Target, an acyl carrier protein from Amycolatopsis: MPSSHPAPAAEEIFDLLTEIGLDAETLAEADSSTRLRADLALSSVETTDLQLELTARFGLAVNLWDTEDYTLGQLAELAGAAVSR

Starting binder, a 118-residue nanobody: QVQLQESGGGLVQAGGSLRLSCAASGYTGIFDAMGWYRQAPGKEREFVAAISVRGFTAYADSVKGRFTISRDNAKNTVYLQMNSLKPEDTAVYYCAAPSEELGGKEYWGQGTQVTVSS

Predicted structure:
């Protein structure tokens, strides 16, 4: 069941990207190393929408306008940080 | 210079309602997002709500179902409708907008006091 897909938090990141408007072709080529700015080239509006959705769904206080270009894997790790043990 | 100015704070009885406004000046575009934070005496500032230009919203768990954020893009203004107010909602409420440039700074208002009496 999860054998061909990333962890549940990573799957939710892909869902968020779909909701903010990224197309299926772009997402089909994305993986945990894909960078938000360098690879996905998110617009200002898309970056802001993603930041809000990360707060809404995961309670994250990540600043996507930081100089760091976050990867999808990094976002999934942050989203999964509530892991017990 | 960009400035954010809150209004609408005041004293209200528990169970009551208030509507906060925050208007931006010195910014000719439309902010990609605007939001609200609050700080009670002796506590750290906490997130309350935010809304993006496309209408995505986020709320702190403590206010979900009671507070509603909205915006008027033509006026570059964000609103916070606060219903079913409780004494623990007492705080200074700050309007904020995130940077829209890499490495840039957030914008913050001066704050407006909300006091909820029992």
């Amino acid at each position: 069941m999860p054998s061909s897909h990333p962890a549940p938090a990573a799957e939710e990141i892909f869902d968020l990207l779909t909701e903010i408007g990224l197309d299926a072709e772009t997402l089909a080529e994305a993986d945990s190393s894909t960078r938000l700015r360098a690879d996905l080239a998110l617009s200002s509006v898309e970056t802001t929408d993603l930041q809000l959705e990360l707060t809404a769904r995961f309670g994250l206080a990540v600043n996507l306008w930081d100089t760091e270009d976050y990867t999808l894997g990094q976002l999934a790790e942050l989203a999964g940080a509530a892991v017990s043990r | 210079q960009v400035q954010l100015q809150e209004s609408g704070g005041g004293l209200v009885q528990a169970g009551g309602s208030l509507r906060l406004s925050c208007a931006a000046s010195g910014y000719t575009g439309i902010f990609d997002a605007m939001g609200w934070y609050r700080q009670a005496p002796g506590k750290e500032r906490e997130f309350v709500a935010a809304i993006s230009v496309r209408g995505f919203t986020a709320y702190a768990d403590s206010v979900k179902g009671r507070f509603t954020i909205s915006r008027d893009n033509a006026k570059n203004t964000v609103y916070l409708q606060m219903n079913s107010l409780k004494p623990e909602d007492t705080a200074v409420y700050y309007c904020a907008a995130p940077s829209e440039e890499l490495g840039g700074k957030e914008y913050w208002g001066q704050g407006t006091q909300v006091t909820v009496s029992s």

The site was a largely helical face of the target, running from Ser44 to Ala56, with Ile20 of another helix on one side and Trp65 in a loop on the other. All the structures and binding effects described here were computed, and none was measured. Residues are numbered sequentially along each chain, not by an antibody scheme.

In the starting model, the binder's CDR2 made most of the contacts. Its Ser52 hydrogen-bonded to target Asp49, while its Arg54 formed a salt bridge with that aspartate and a hydrogen bond to the backbone of target Ile20. Binder Val53, Phe56 and Ala58, with framework Phe47, packed along the helical face. CDR1 contributed Asp32, and CDR3 held target Trp65 through backbone hydrogen bonds from Ser99 and Gly103. Each mutant was made from the running best, initially this design, and compared with it.

With Asp32Phe in CDR1, the complex was predicted to form less readily. The aspartate had hydrogen-bonded to target Ser44 and packed against Ser44, Val45 and Thr48. Phenylalanine kept that packing but could not make the hydrogen bond, which suggested that this partly polar patch valued an acceptor above extra hydrophobic surface.

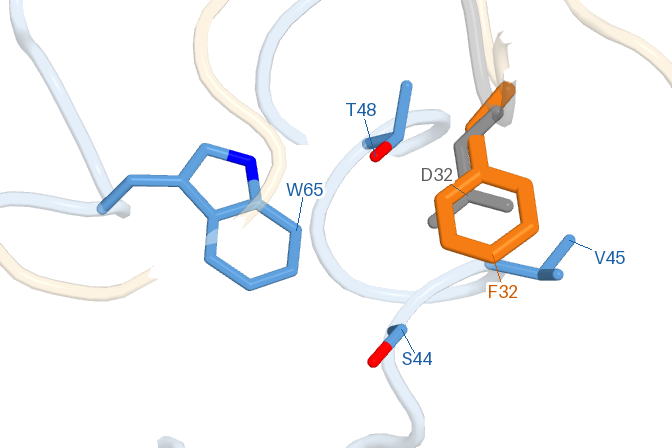
Asp32Phe beside target Ser44, Val45, Thr48 and Trp65, with the old side chain in gray, the new one in orange and target residues in blue. The close-ups each come from a single predicted structure, whose polar contacts are dashed; the text goes by what most predictions agree on, which may be fewer bonds.

What happened to predicted binding with Ser52Phe, in CDR2, was that it fell steeply. The serine had hydrogen-bonded to target Asp49, and without it the binder could not be placed reliably on the target. The ring removed the hydroxyl and added considerable bulk close to the helix, and either could have been responsible.

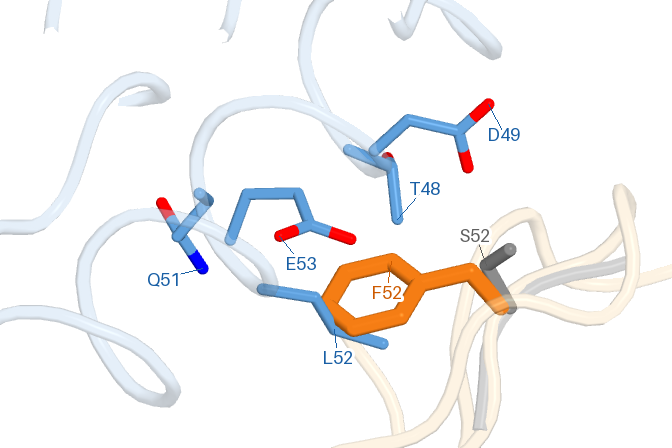
Ser52Phe laid onto the earlier design's pose, with target Thr48, Asp49, Gln51, Leu52 and Glu53.

The Leu102Thr mutant showed essentially unchanged binding in the prediction. This CDR3 leucine had rested against target Arg37, whereas the shorter threonine made no lasting contact. That packing apparently counted for little, but with nothing gained, the leucine stayed.

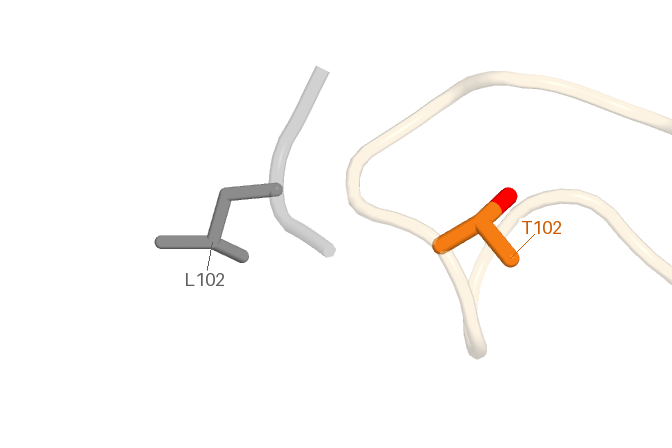
Leu102Thr with the old binder laid onto the new pose, and no target residue near enough to draw.

The binder bearing Ala58Gly was expected to engage the target less tightly than the running best. The alanine's methyl group, in CDR2, had packed against target Thr55 and Ala56, and the glycine mutant gave no dependable pose. Glycine probably cost both that small, close contact and some backbone rigidity.

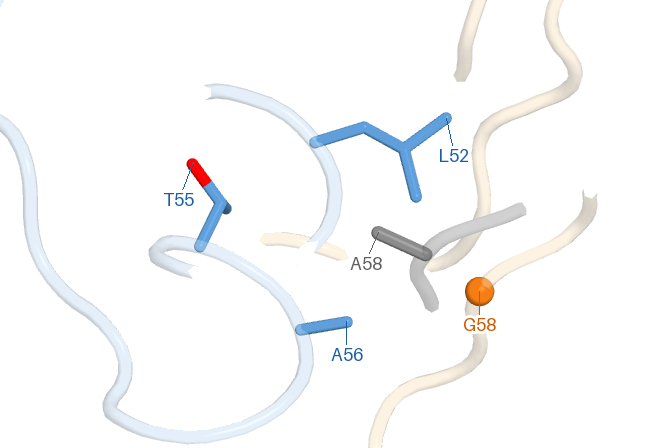
Ala58Gly with target Leu52, Thr55 and Ala56.

In silico, the affinity of Ser52Thr declined sharply relative to the running best. Threonine retained a hydroxyl that could in principle have reached target Asp49, yet the docking became uncertain. Taken with the phenylalanine, this pointed to a position too cramped for even one added methyl group.

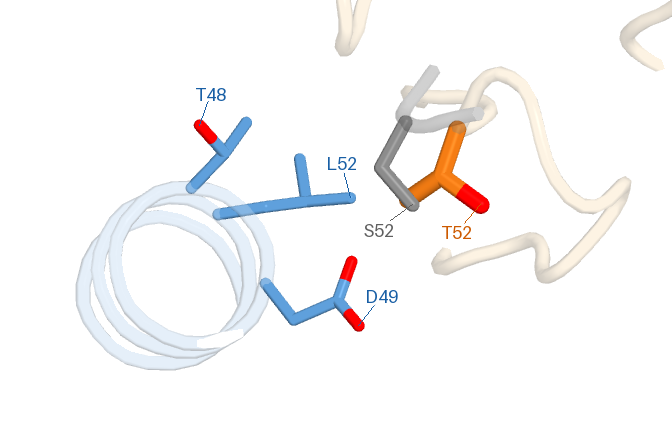
Ser52Thr with target Thr48, Asp49 and Leu52.

When the binder underwent Ile30Thr, the modelled complex formed more readily. Neither side chain at this CDR1 position touched the target consistently, so the contacts did not explain the gain. An effect on the loop's own conformation was possible. This mutant became the running best.

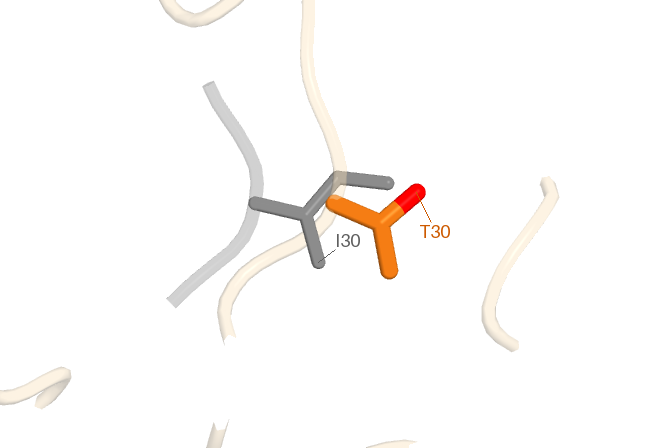
Ile30Thr, with no target residue near enough to draw.

With Pro98Lys in CDR3, predicted binding went up. The proline had made no stable contact, but the lysine packed against target Trp65. Its neighbours shifted too. Binder Asp32 gave up packing on target Val45 and Thr48 in favour of Trp65, binder Glu100 gained packing and a hydrogen bond at target Ser44, and binder Leu102 left target Arg37. Lysine suits a tryptophan, since its methylenes can lie along the indole and its charge can interact with the aromatic face. Removing proline may also have let the loop settle differently. Lys98 was carried forward with Thr30.

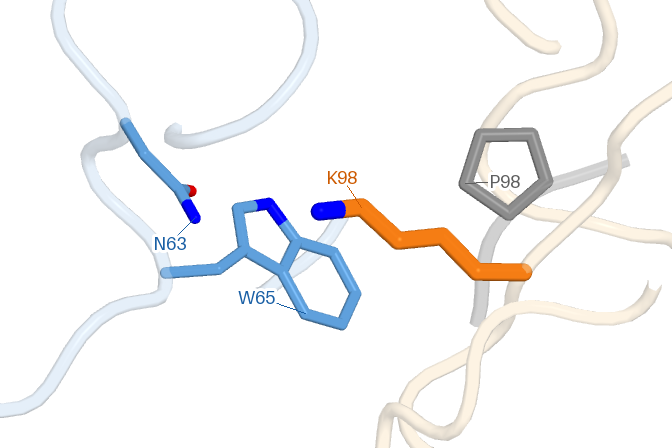
Pro98Lys with target Asn63 and Trp65.

The Thr57Ala mutant showed greatly reduced binding in the calculation. This CDR2 threonine had only grazed target Leu52 and Ala56, and alanine lost even that. Such faint contacts hardly accounted for so large a drop. More plausibly, the β-branched threonine helped to shape the backbone between binder Phe56 and Ala58, both of which packed on the target.

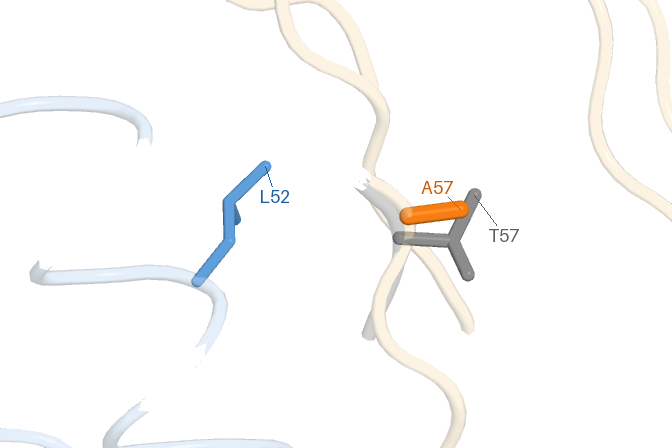
Thr57Ala with target Leu52.

The binder bearing Ser52Thr, now on the Thr30 and Lys98 background, was predicted to engage the target far less tightly than the running best. Once again, replacing the serine that bonded to target Asp49 left no trustworthy pose. The changes in CDR1 and CDR3 had evidently not made this position more forgiving.

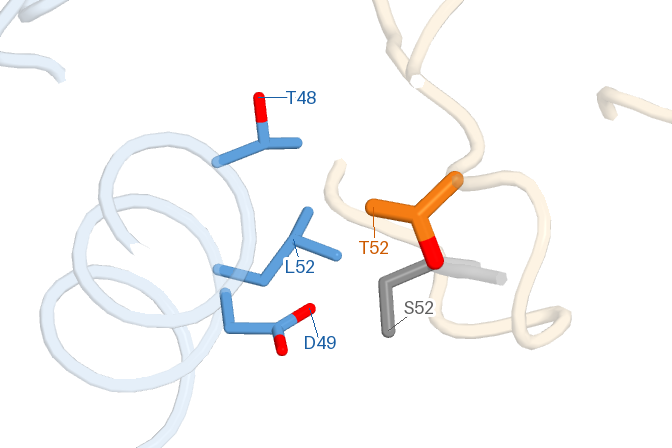
Ser52Thr on the newer background, with target Thr48, Asp49 and Leu52.

In silico, Lys98Val lowered affinity by a large margin. Valine failed to maintain the lysine's contact with target Trp65, while binder Asp32 regained its packing on target Thr48. A short, uncharged side chain seemed to lack the reach or the chemistry that the tryptophan called for.

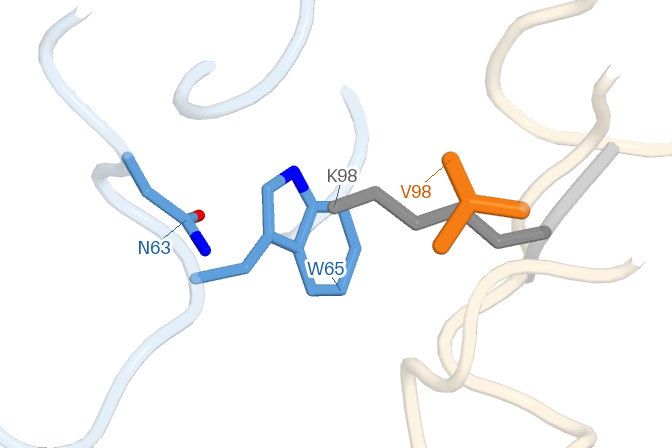
Lys98Val with target Asn63 and Trp65.

With Lys98Leu, the complex was expected to form much less readily. Leucine did pack on target Trp65, as lysine had, but binder Asp32 lost that residue and returned to target Thr48. Hydrophobic contact with the indole was therefore unlikely to be the whole story. The lysine's positive charge or slender shape may have mattered, perhaps by holding Asp32 near the tryptophan.

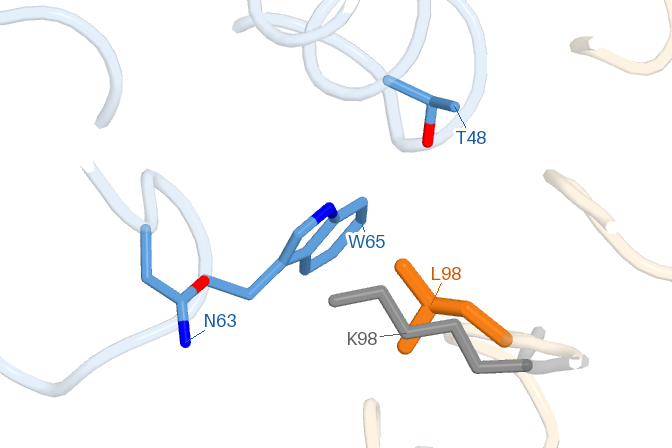
Lys98Leu with target Thr48, Asn63 and Trp65.

What Ala50Ser did to predicted binding was to raise it. The CDR2 alanine had packed on target Leu52, whereas serine merely brushed it, and binder Glu100 lost its hydrogen bond to target Ser44. Those contacts offered no explanation for an improvement. The hydroxyl might have steadied the binder locally while adding little volume. Ser50 joined Thr30 and Lys98 in the running best.

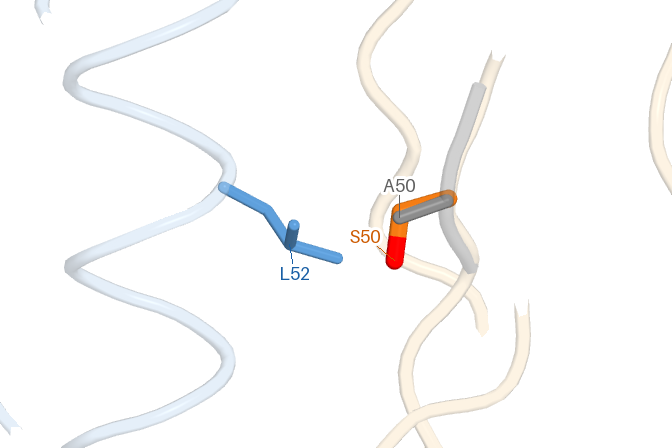
Ala50Ser with target Leu52.

The Lys98Gln mutant showed a severe loss of computed binding. Where lysine had lain against target Trp65, glutamine yielded no reliable arrangement of the complex. It is polar and unbranched near the backbone, but shorter and neutral. Together with valine and leucine, it suggested that the position needed lysine's length, its charge, or both.

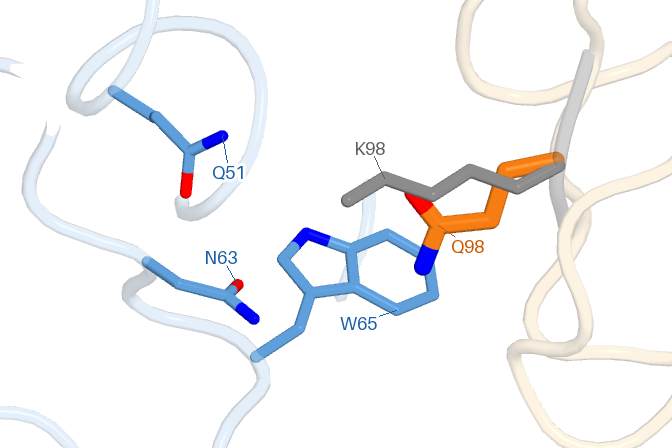
Lys98Gln laid onto the earlier design's pose, with target Gln51, Asn63 and Trp65.

The binder bearing Thr57Lys was modelled as engaging the target far less tightly than the running best. Threonine had lightly touched target Leu52, Glu53 and Ala56. Lysine kept only the faint contacts with Leu52 and Ala56, and formed no salt bridge with Glu53. Like alanine, it lacks a β-branch, which again pointed to a role in supporting the backbone.

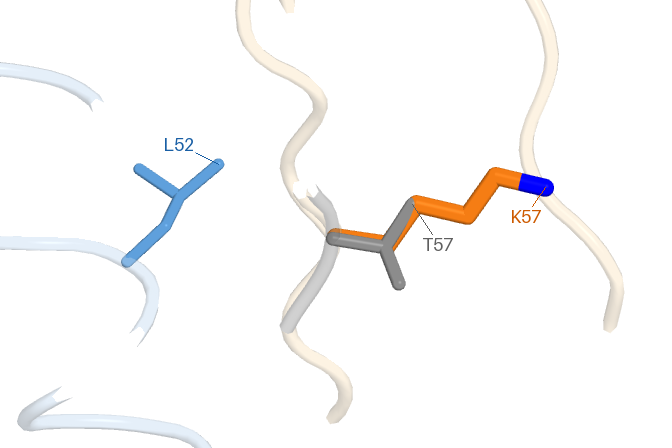
Thr57Lys with target Leu52.

In silico, the affinity of Glu100Arg declined relative to the running best. Both side chains packed on target Ser44 and Trp65 from CDR3, but arginine brought a positive charge close to target Arg37. Elsewhere, binder Asp32 gained packing on target Thr48, and binder Ser50 took up packing on target Leu52 as binder Ala58 lost it. Repulsion from Arg37 was the likeliest cause of the decline.

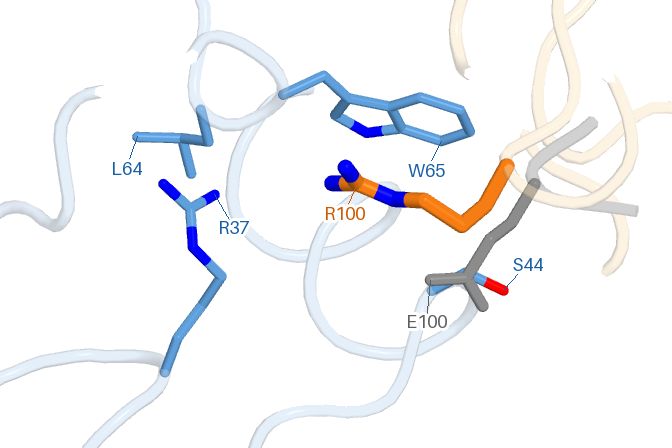
Glu100Arg with target Arg37, Ser44, Leu64 and Trp65.

When the binder underwent Ser50Leu, the predicted complex formed far less readily. Serine had only skimmed target Leu52, and a leucine might have seemed a natural partner for it, but the mutant had no well-defined pose. With alanine and serine both accommodated, the simplest reading was that there was room only for a small residue.

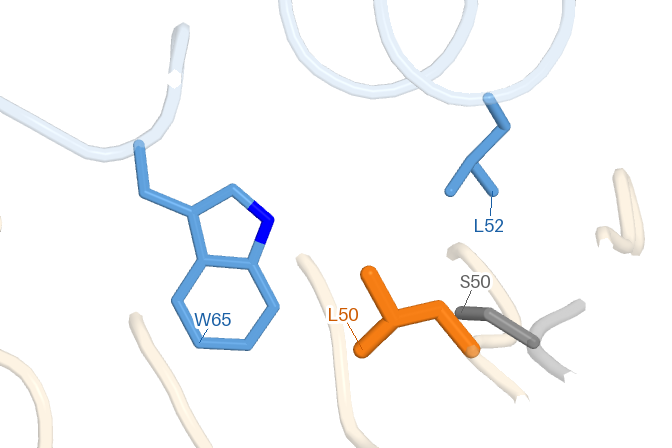
Ser50Leu with target Leu52 and Trp65.

With Gly104Tyr in CDR3, computed binding went down. Glycine had scarcely contacted target Trp65, while tyrosine both packed on it and hydrogen-bonded to it. Binder Ser50 also gained packing on target Leu52, and binder Glu100 recovered its hydrogen bond to target Ser44. However, Asp32 and Glu100 both lost their packing on Trp65, and Asp32 its packing on Ser44. The new ring appeared to compete with the tryptophan's existing partners, and the loop may also have missed glycine's flexibility.

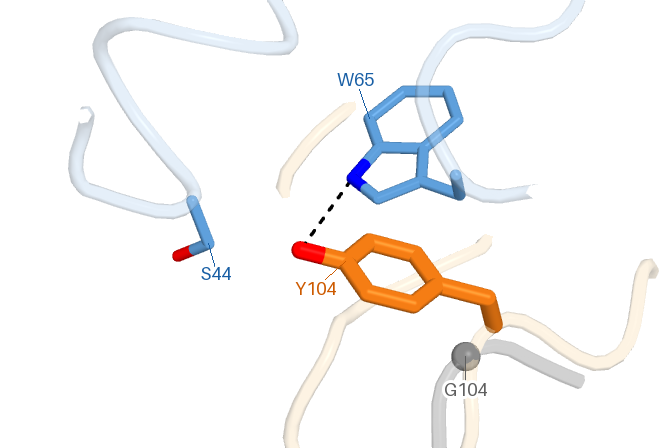
Gly104Tyr with target Ser44 and Trp65.

The Thr57Val mutant showed about the same predicted binding as the running best. Valine reproduced the threonine's glancing contacts with target Leu52, Glu53 and Ala56. It has nearly the same shape without the hydroxyl, so, set against alanine and lysine, it argued that the β-branch was what mattered. Threonine was retained.

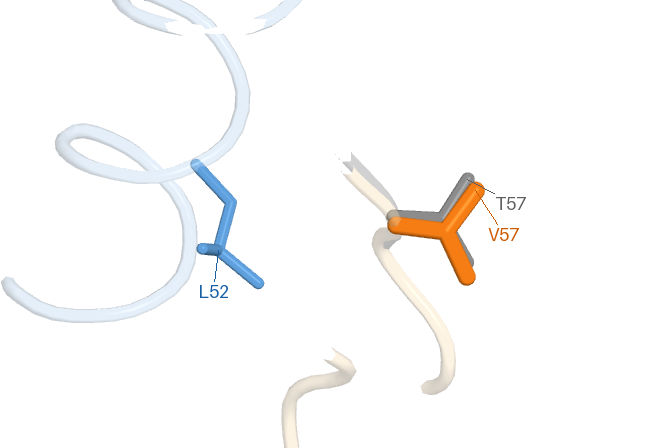
Thr57Val with target Leu52.

The best design overall was Ile30Thr + Ala50Ser + Pro98Lys. It was predicted to bind far better than the starting nanobody, although its modelled interface was only moderately certain.

Its sequence: QVQLQESGGGLVQAGGSLRLSCAASGYTGTFDAMGWYRQAPGKEREFVASISVRGFTAYADSVKGRFTISRDNAKNTVYLQMNSLKPEDTAVYYCAAKSEELGGKEYWGQGTQVTVSS

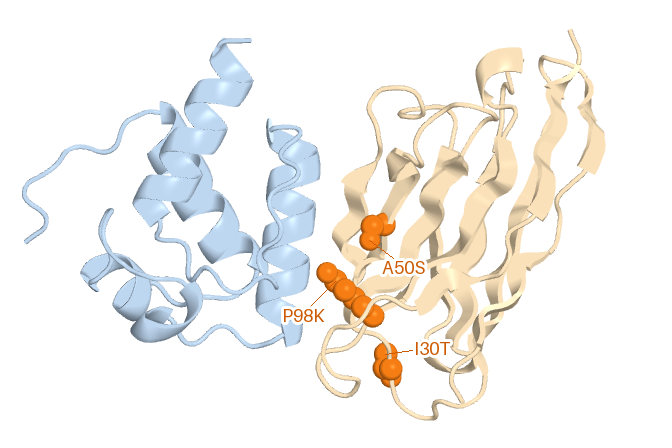
The whole final complex, with the target in pale blue, the binder in pale orange and the side chains that differ from the start as orange spheres.

On the target's helical face, the predictions favored a close-fitting CDR2. Target Asp49 was held by binder Ser52 and Arg54, the latter also bonding to the backbone of target Ile20. Binder Val53 covered target Val45, Phe56 spread across target Glu19, Ile20, Asp49, Leu52 and Glu53, and Ala58 fitted against target Leu52, Thr55 and Ala56. Of these binder residues, Val53, Arg54 and Phe56 were never varied, so their importance rested on contacts alone. The preferred side chains were serine at 52, a small residue and ideally serine at 50, a β-branched one at 57, and alanine over glycine at 58.

Around target Ser44 and Trp65, the predictions favored Lys98 against the tryptophan, flanked by acidic Asp32 and Glu100, with Asp32 hydrogen-bonding to the serine. Away from the target, threonine was preferred to isoleucine at 30. The changes to avoid were added bulk at 50 or 52, loss of the branch at 57, shorter neutral residues at 98, a positive charge at 100 near target Arg37, and aromatic rings at 32 or 104 that came at the expense of existing contacts.